User: The target is a DNA-binding HxlR family transcriptional regulator from Alphaproteobacteria.

Target sequence: MPAPARNTYSQADRAKAESYKARDYPENVDPAIERLVRNMMSGFADKWTVVILDTLWDGGTLRFSELARQVTGISQKMLTQTLKRMERDGLVIRELHPSVPPKVEYSLSPLGLTLGAAFCNVWVWALENHEAVAAARVEFDGDRD

Starting binder: SLEAALDRYLELRTIAAIILTKNNKSESKINEVLSLLDQIYLAYLANGGKGSQEFKDDLEDIYMSFVGPYQDPEEYGFDFDADDD

Structure prediction before any mutation:
Amino acid sequence: MPAPARNTYSQADRAKAESYKARDYPENVDPAIERLVRNMMSGFADKWTVVILDTLWDGGTLRFSELARQVTGISQKMLTQTLKRMERDGLVIRELHPSVPPKVEYSLSPLGLTLGAAFCNVWVWALENHEAVAAARVEFDGDRD
Amino acid sequence: SLEAALDRYLELRTIAAIILTKNNKSESKINEVLSLLDQIYLAYLANGGKGSQEFKDDLEDIYMSFVGPYQDPEEYGFDFDADDD
């Protein structure tokens, strides 16, 4: 990601921003690949995808009913749709076990594990900056009524 | 109760058959899913009707994995009106 262009940020602000940069942006990316990545990002950064990644990261292998209870506020419809999308994207593995009674379980694929790790950086950012965000919200809400 | 469990099992079984048929799933696939639901109910009976929460979870897990959410046209939105994103 390039440095901010038009306005000069303080040296401290720039250093802080750089501390969150994990890797250099690749040069000369094929435009078709860039379009593909952009199309994928809306799903990857989806609210429920991030929470389910985190939940499976912590819980390992979980059943639908366990996910529904642990992901606070998700509807069965949204959980089903999100799990299907994650499975289609190769992030989640769904396994049918022919036990008695039969069980279906979900876990992160190796690809899903790497995406979960990537989103940990965003989570850490939120943990470190939640007070600044909360303060900005209070100021905004106070000015707007 | 055993009556509530039977009612729920039959309800989900019927809905699964209808939805999977509408989604053009093969007869073999439909029968596979129905058999999984049957196995869950039979296991519940074999356990003397104990473990009602485990039974509900087992049914939900299979149903949601293969079929997905049911939306009765007359009940459309009623069960989910508080769960909007």
């Amino acid at each position: 990601m390039p440095a901010p262009a038009r306005n000069t940020y303080s040296q401290a602000d720039r250093a802080k921003a750089e501390s969150y940069k994990a890797r250099d942006y690749p040069e000369n990316v094929d435009p078709a690949i860039e379009r593909l990545v952009r199309n994928m990002m809306s799903g990857f950064a989806d609210k429920w995808t991030v929470v389910i990644l985190d939940t499976l990261w912590d819980g390992g292998t979980l059943r639908f009913s366990e996910l529904a209870r642990q992901v606070t506020g998700i509807s069965q419809k949204m959980l089903t749709q999100t799990l299907k999308r994650m499975e289609r994207d190769g992030l989640v593995i769904r396994e049918l076990h022919p036990s008695v009674p039969p069980k279906v379980e979900y876990s992160l694929s190796p690809l899903g594990l790497t995406l979960g790790a990537a989103f940990c950086n965003v989570w850490v950012w939120a943990l470190e900056n939640h007070e600044a965000v909360a303060a900005a919200r209070v100021e905004f809400d106070g000015d707007r009524d | 109760s055993l009556e509530a469990a039977l009612d729920r099992y039959l309800e989900l079984r019927t809905i699964a058959a209808i939805i999977l048929t509408k989604n053009n799933k093969s007869e073999s696939k439909i029968n596979e899913v129905l058999s999984l639901l049957d196995q869950i109910y039979l296991a519940y009976l074999a356990n003397g009707g104990k473990g009602s929460q485990e039974f509900k979870d087992d049914l939900e897990d299979i149903y949601m994995s293969f079929v997905g959410p049911y939306q009765d046209p007359e009940e459309y939105g009623f069960d989910f009106d508080a769960d909007d994103d």

Expert: All structures and binding effects here are computed predictions, not laboratory measurements.

User: I'm curious whether D57Y/D58E/M64S/D85I leaves the target bound more firmly. Binder D57 meets target S65 and R69, D58 pairs with R63 and K103, M64 rests against F64 and Q76, and D85 grazes W48 and M78.

Expert: No, far less firmly, by prediction. No reliable pose emerges. Losing an acid and a large nonpolar side chain could both hurt, but the changes can't be separated.

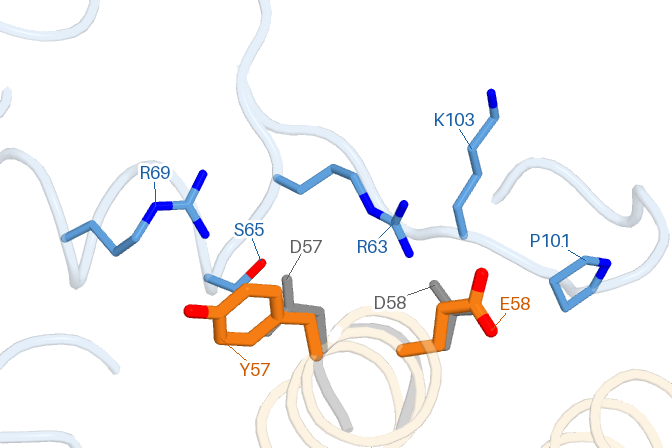
D57Y and D58E near target R63, R69 and K103, with old side chains gray, new ones orange and target residues blue. Each close-up shows one of several predicted models, with close polar atoms joined by dashes; only those that persist from model to model count as bonds in the text.

User: What's the binding outcome of Q53E/D57Q/D58F/E60T? Binder Q53 has no steady contact, D57 and D58 form those salt bridges, and E60 touches target F64 and hydrogen-bonds to Q76.

Expert: A large predicted reduction, with the binder's placement uncertain. Removing both aspartates plausibly leaves the target's basic patch without partners.

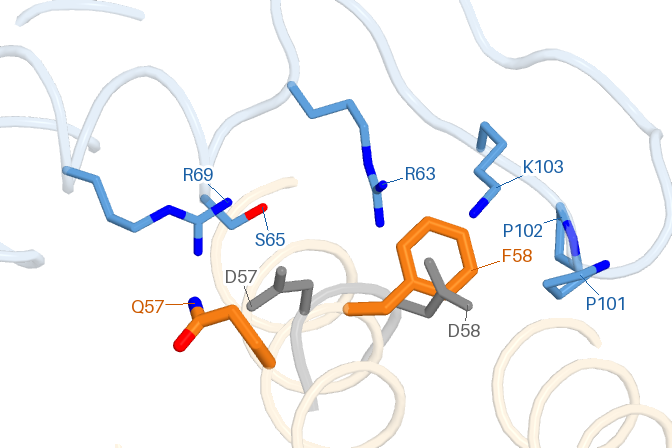
D57Q and D58F overlaid on the earlier pose, near target R63, R69 and K103.

User: Does L36I/Q39L/I62E/S65E make this a better binder? Binder L36 touches target L96 and P102, Q39 touches P102, I62 brushes L96, P102 and V104, and S65 hydrogen-bonds to R94 beside V104.

Expert: No, a far worse one in the model, with no dependable pose. Two new charges beside a largely nonpolar surface may be costly.

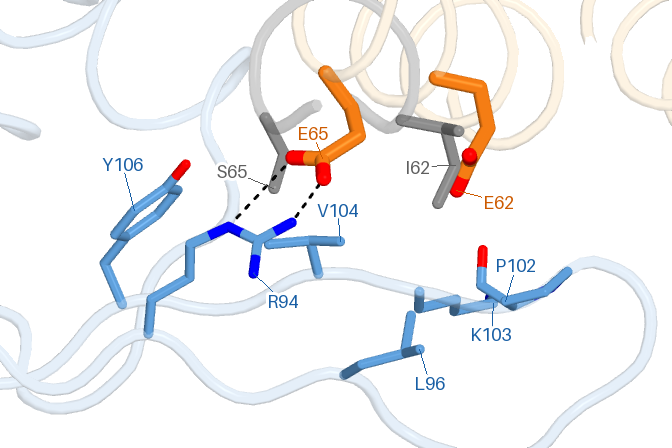
S65E and I62E near target R94, L96 and V104.

User: Hypothetically, would D61V make binding worse or better? Binder D61 forms a salt bridge with target R63 and hydrogen-bonds to target S65's side chain and backbone.

Expert: Far worse, the prediction says, and the pose becomes uncertain. Valine can supply none of those polar bonds, which suggests they anchor the binder.

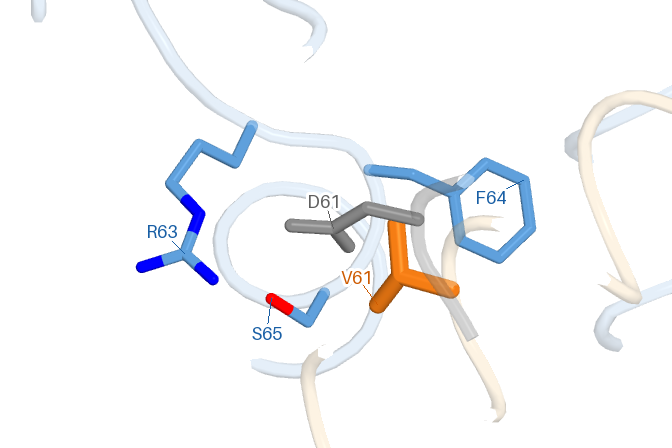
D61V overlaid on the earlier pose, near target R63, F64 and S65.

User: Would E54K likely compromise the hold? Binder E54 forms a salt bridge with target K103.

Expert: Yes, the predicted hold weakens. The lysine only grazes target P101, while binder D58 also loses K103 and E60 loses F64. A positive charge probably sits poorly beside this basic patch.

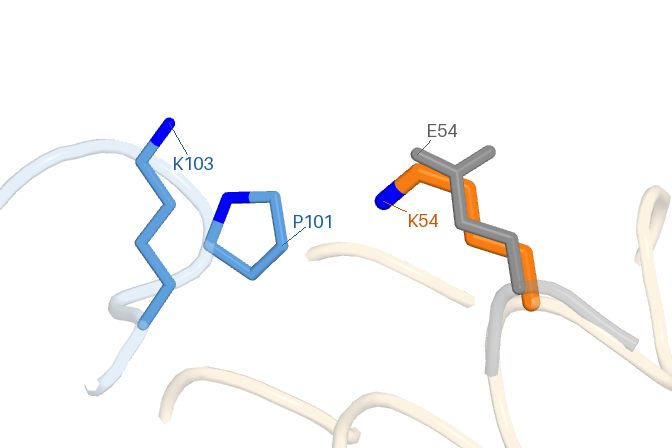
E54K near target P101 and K103.

User: Does E60H leave the target bound more firmly? Binder E60 has those contacts with target F64 and Q76.

Expert: No, about as firmly in the model. Histidine keeps both, so the acid seems dispensable. Binder E74 gains a hydrogen bond to Q76, while P69 loses target K77.

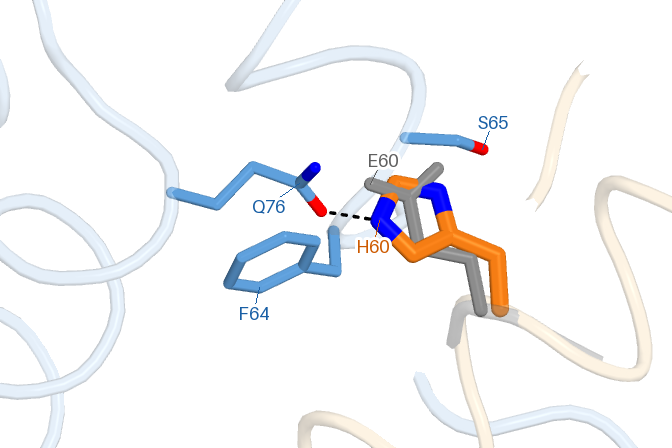
E60H near target F64, S65 and Q76.

User: What's the outcome of D61K, replacing the aspartate that holds target R63 and S65?

Expert: A large predicted reduction, without a settled pose. Lysine likely repels R63, and it cannot accept hydrogen bonds as aspartate does.

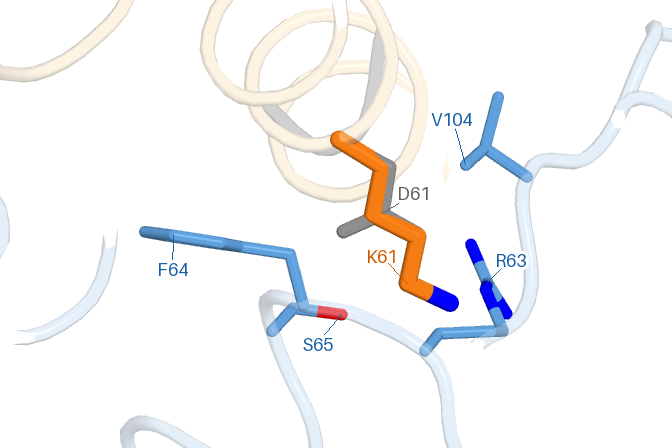
D61K overlaid on the earlier pose, near target R63 and S65.

User: Does F66Y make a better binder? Binder F66 lightly touches target R94, L96 and V104.

Expert: No, it's predicted to be no different. Tyrosine keeps the same light contacts, its hydroxyl apparently adding little, though binder E60 loses target F64.

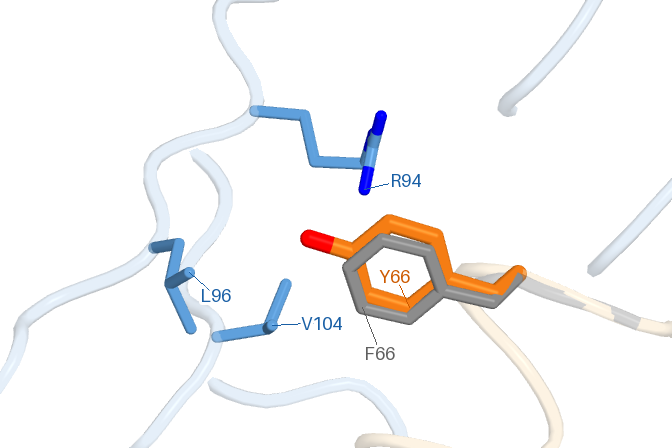
F66Y near target R94, L96 and V104.

User: Would E60R make binding worse or better? Again, the binder's glutamate meets target F64 and Q76.

Expert: Far better, by prediction, and this becomes the best design so far. Arginine keeps both contacts and also reaches target S65. Binder D72 gains a hydrogen bond to Q76 and E75 a salt bridge with K77, though P69 loses K77. Arginine's length may help, as may its charge, which could steady the binder's acidic loop against the target.

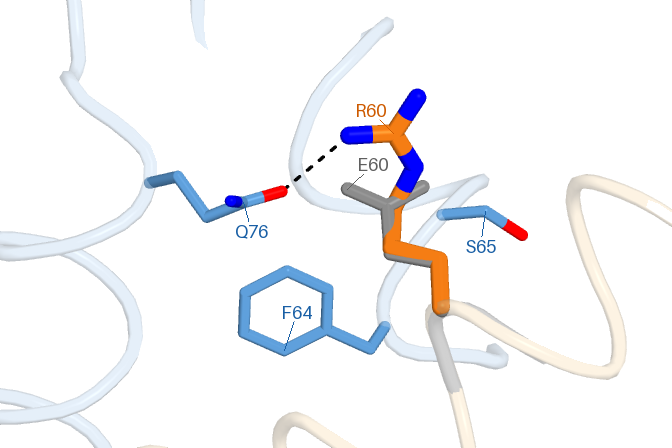
E60R near target F64, S65 and Q76.

User: With R60 kept, would L36D/I40G/P69R/E75V compromise the hold? Binder L36 touches target L96 and P102, I40 touches P102, P69 touches T80 and K84, and E75 pairs with K77.

Expert: Yes, severely in the model, leaving no trustworthy pose. Lost nonpolar contacts, a lost salt bridge and a positive charge near K84 could each contribute.

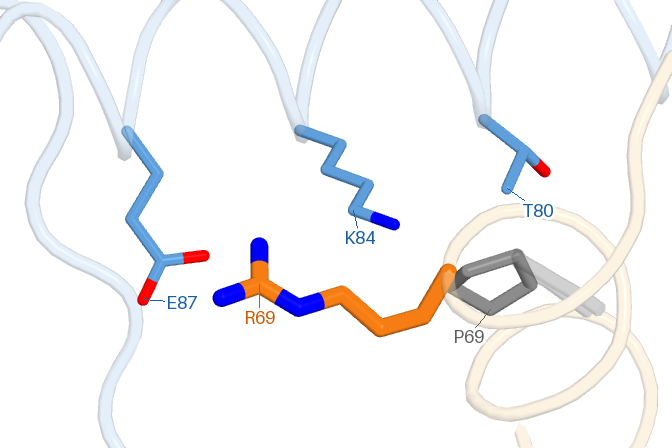
P69R overlaid on the earlier pose, near target T80, K84 and E87.

User: Does A43S leave the target bound more firmly than the best design so far does? Binder A43 rests against target P101.

Expert: No, the predicted hold is about the same. Serine still touches P101, so either small side chain seems to fit.

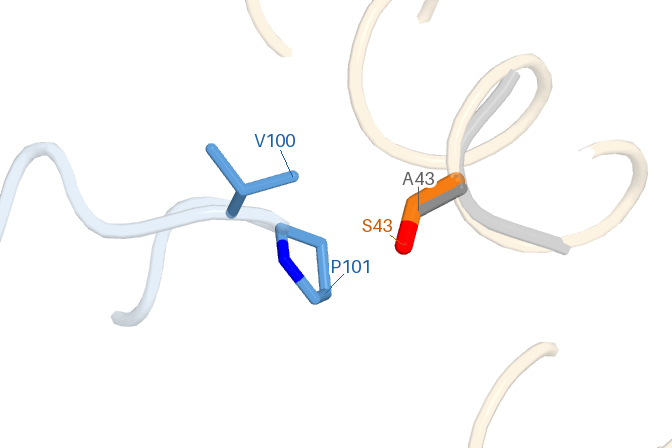
A43S near target V100 and P101.

User: What's the outcome of K25L/A43S/D58N/P69E? Binder K25 has no steady contact, A43 touches target P101, D58 pairs with R63 and K103, and P69 touches T80 and K84.

Expert: A predicted improvement, and all four carry forward in the new best design so far. L25 has no steady contact either, and S43 keeps P101. N58 trades its salt bridges for a hydrogen bond to R63, while E69 forms a salt bridge with K84. That new pair may help, but only A43S has a result alone, and it is neutral.

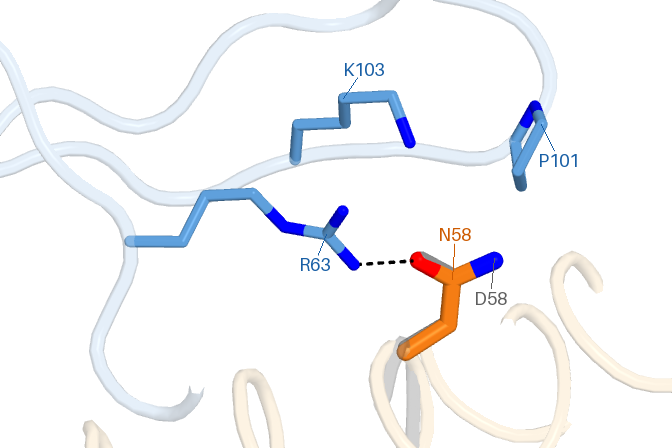
D58N near target R63, P101 and K103.

User: Does N58G make that a better binder? Binder N58 hydrogen-bonds to target R63.

Expert: No, a far worse one by prediction. Glycine only skims R63 and P102, while binder E54 loses its salt bridge, now with R63, and D72 its bond to Q76. A polar partner for R63 seems important, and glycine may also loosen the helix.

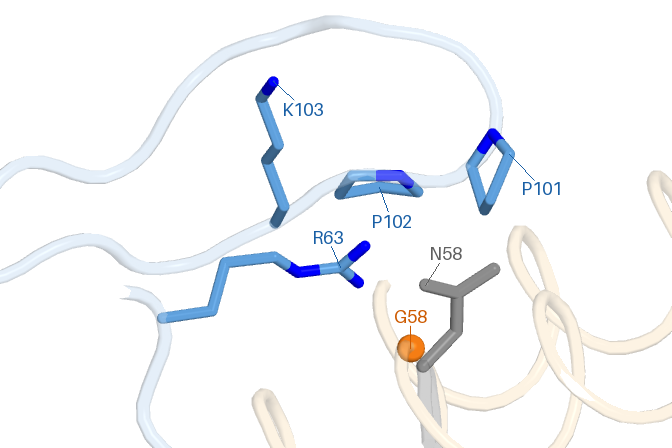
N58G near target R63, P102 and K103.

User: Would E54K/S65N/F66Y/F80Y make binding worse or better? Binder E54 pairs with target R63, S65 bonds to R94, both S65 and F66 touch V104, and F80 touches Q76.

Expert: Far worse in the model, with no clear placement. E54K alone hurts the starting binder and F66Y alone doesn't, but their shares here are unknown.

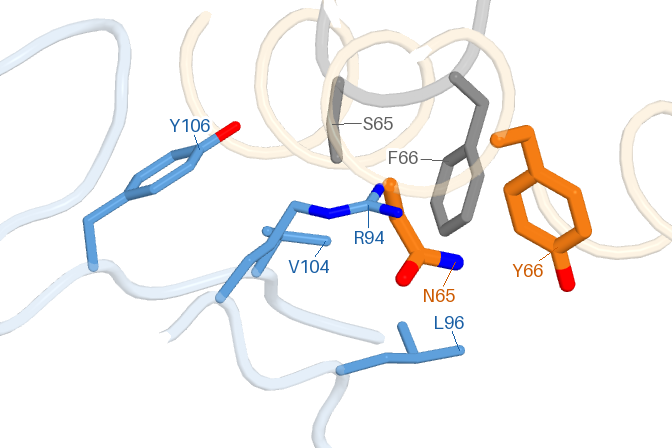
S65N and F66Y overlaid on the earlier pose, near target R94, L96 and V104.

User: Would L36Y/N58D/S65I/E74Q compromise the hold? Binder L36 touches target L96 and P102, N58 bonds to R63, S65 bonds to R94, and E74 grazes Q76.

Expert: Yes, the predicted hold is far weaker and the pose uncertain. Aspartate at 58 fits earlier designs, so crowding at 36 or losing serine's hydroxyl at 65 seems a likelier cause.

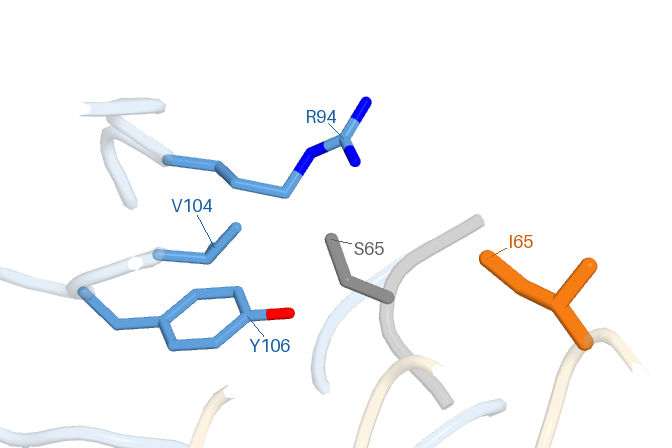
S65I overlaid on the earlier pose, near target R94, V104 and Y106.

User: Does F66E/Q71W/E74D/A82D leave the target bound more firmly? Binder F66 rests against target V104, E74 brushes Q76, and Q71 and A82 have no steady contact.

Expert: No, far less firmly, by prediction. E66 gains a salt bridge with target R94 and W71 grazes Q76, while D74 and D82 make no steady contact. Binder E69 loses K84, and R60 shifts from target S65 toward Q76. The new bridge may not repay those losses and the missing aromatic ring.

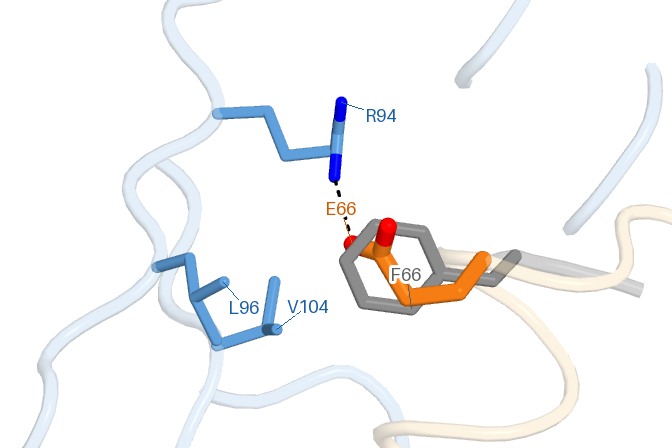
F66E near target R94, L96 and V104.

User: What's the outcome of D61Y? Binder D61 still holds target R63 and S65.

Expert: A large predicted reduction, with no reliable pose. Like valine and lysine, tyrosine lacks the compact carboxylate this site appears to need.

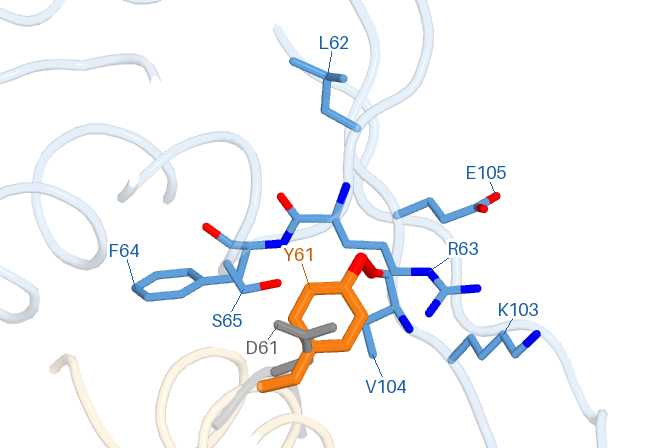
D61Y overlaid on the earlier pose, near target R63, F64 and S65.

User: Which design is best overall, and what does this target want?

Expert: The best carries K25L/A43S/D58N/E60R/P69E. It is predicted to bind far better than the start, with a confidently modelled interface.

Final binder: SLEAALDRYLELRTIAAIILTKNNLSESKINEVLSLLDQIYLSYLANGGKGSQEFKDNLRDIYMSFVGEYQDPEEYGFDFDADDD

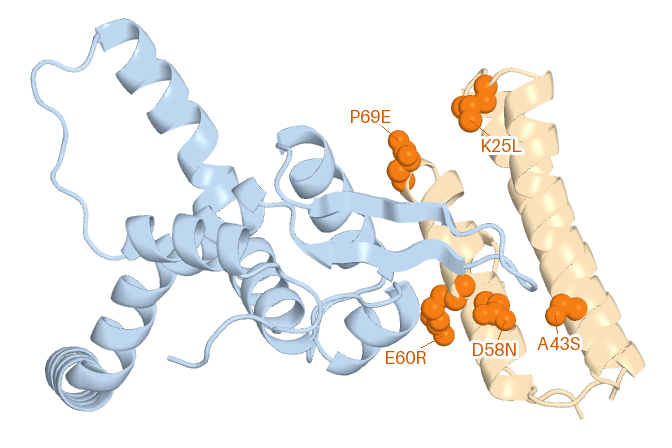
The whole final complex, with the target pale blue, the binder pale orange and changed side chains as orange spheres.

The predictions favor a binder helix that meets the target's basic residues with acidic and polar side chains. Single changes give the clearest evidence: aspartate at binder 61 for target R63 and S65, arginine at 60 for F64, S65 and Q76, an acid at 54, and asparagine or aspartate at 58 for R63.

Contacts and grouped changes more tentatively favor binder D57, E69 and E75 opposite target R69, K84 and K77, and serine at 65 for R94. They also favor nonpolar cover from binder L36 and I40 around target P102, M64 against F64, and an aromatic at 66 beside V104. Position 43 accepts alanine or serine.

The predictions argue against replacing binder D61, placing lysine at 54 or glycine at 58, and, less certainly, putting charges into the nonpolar contacts.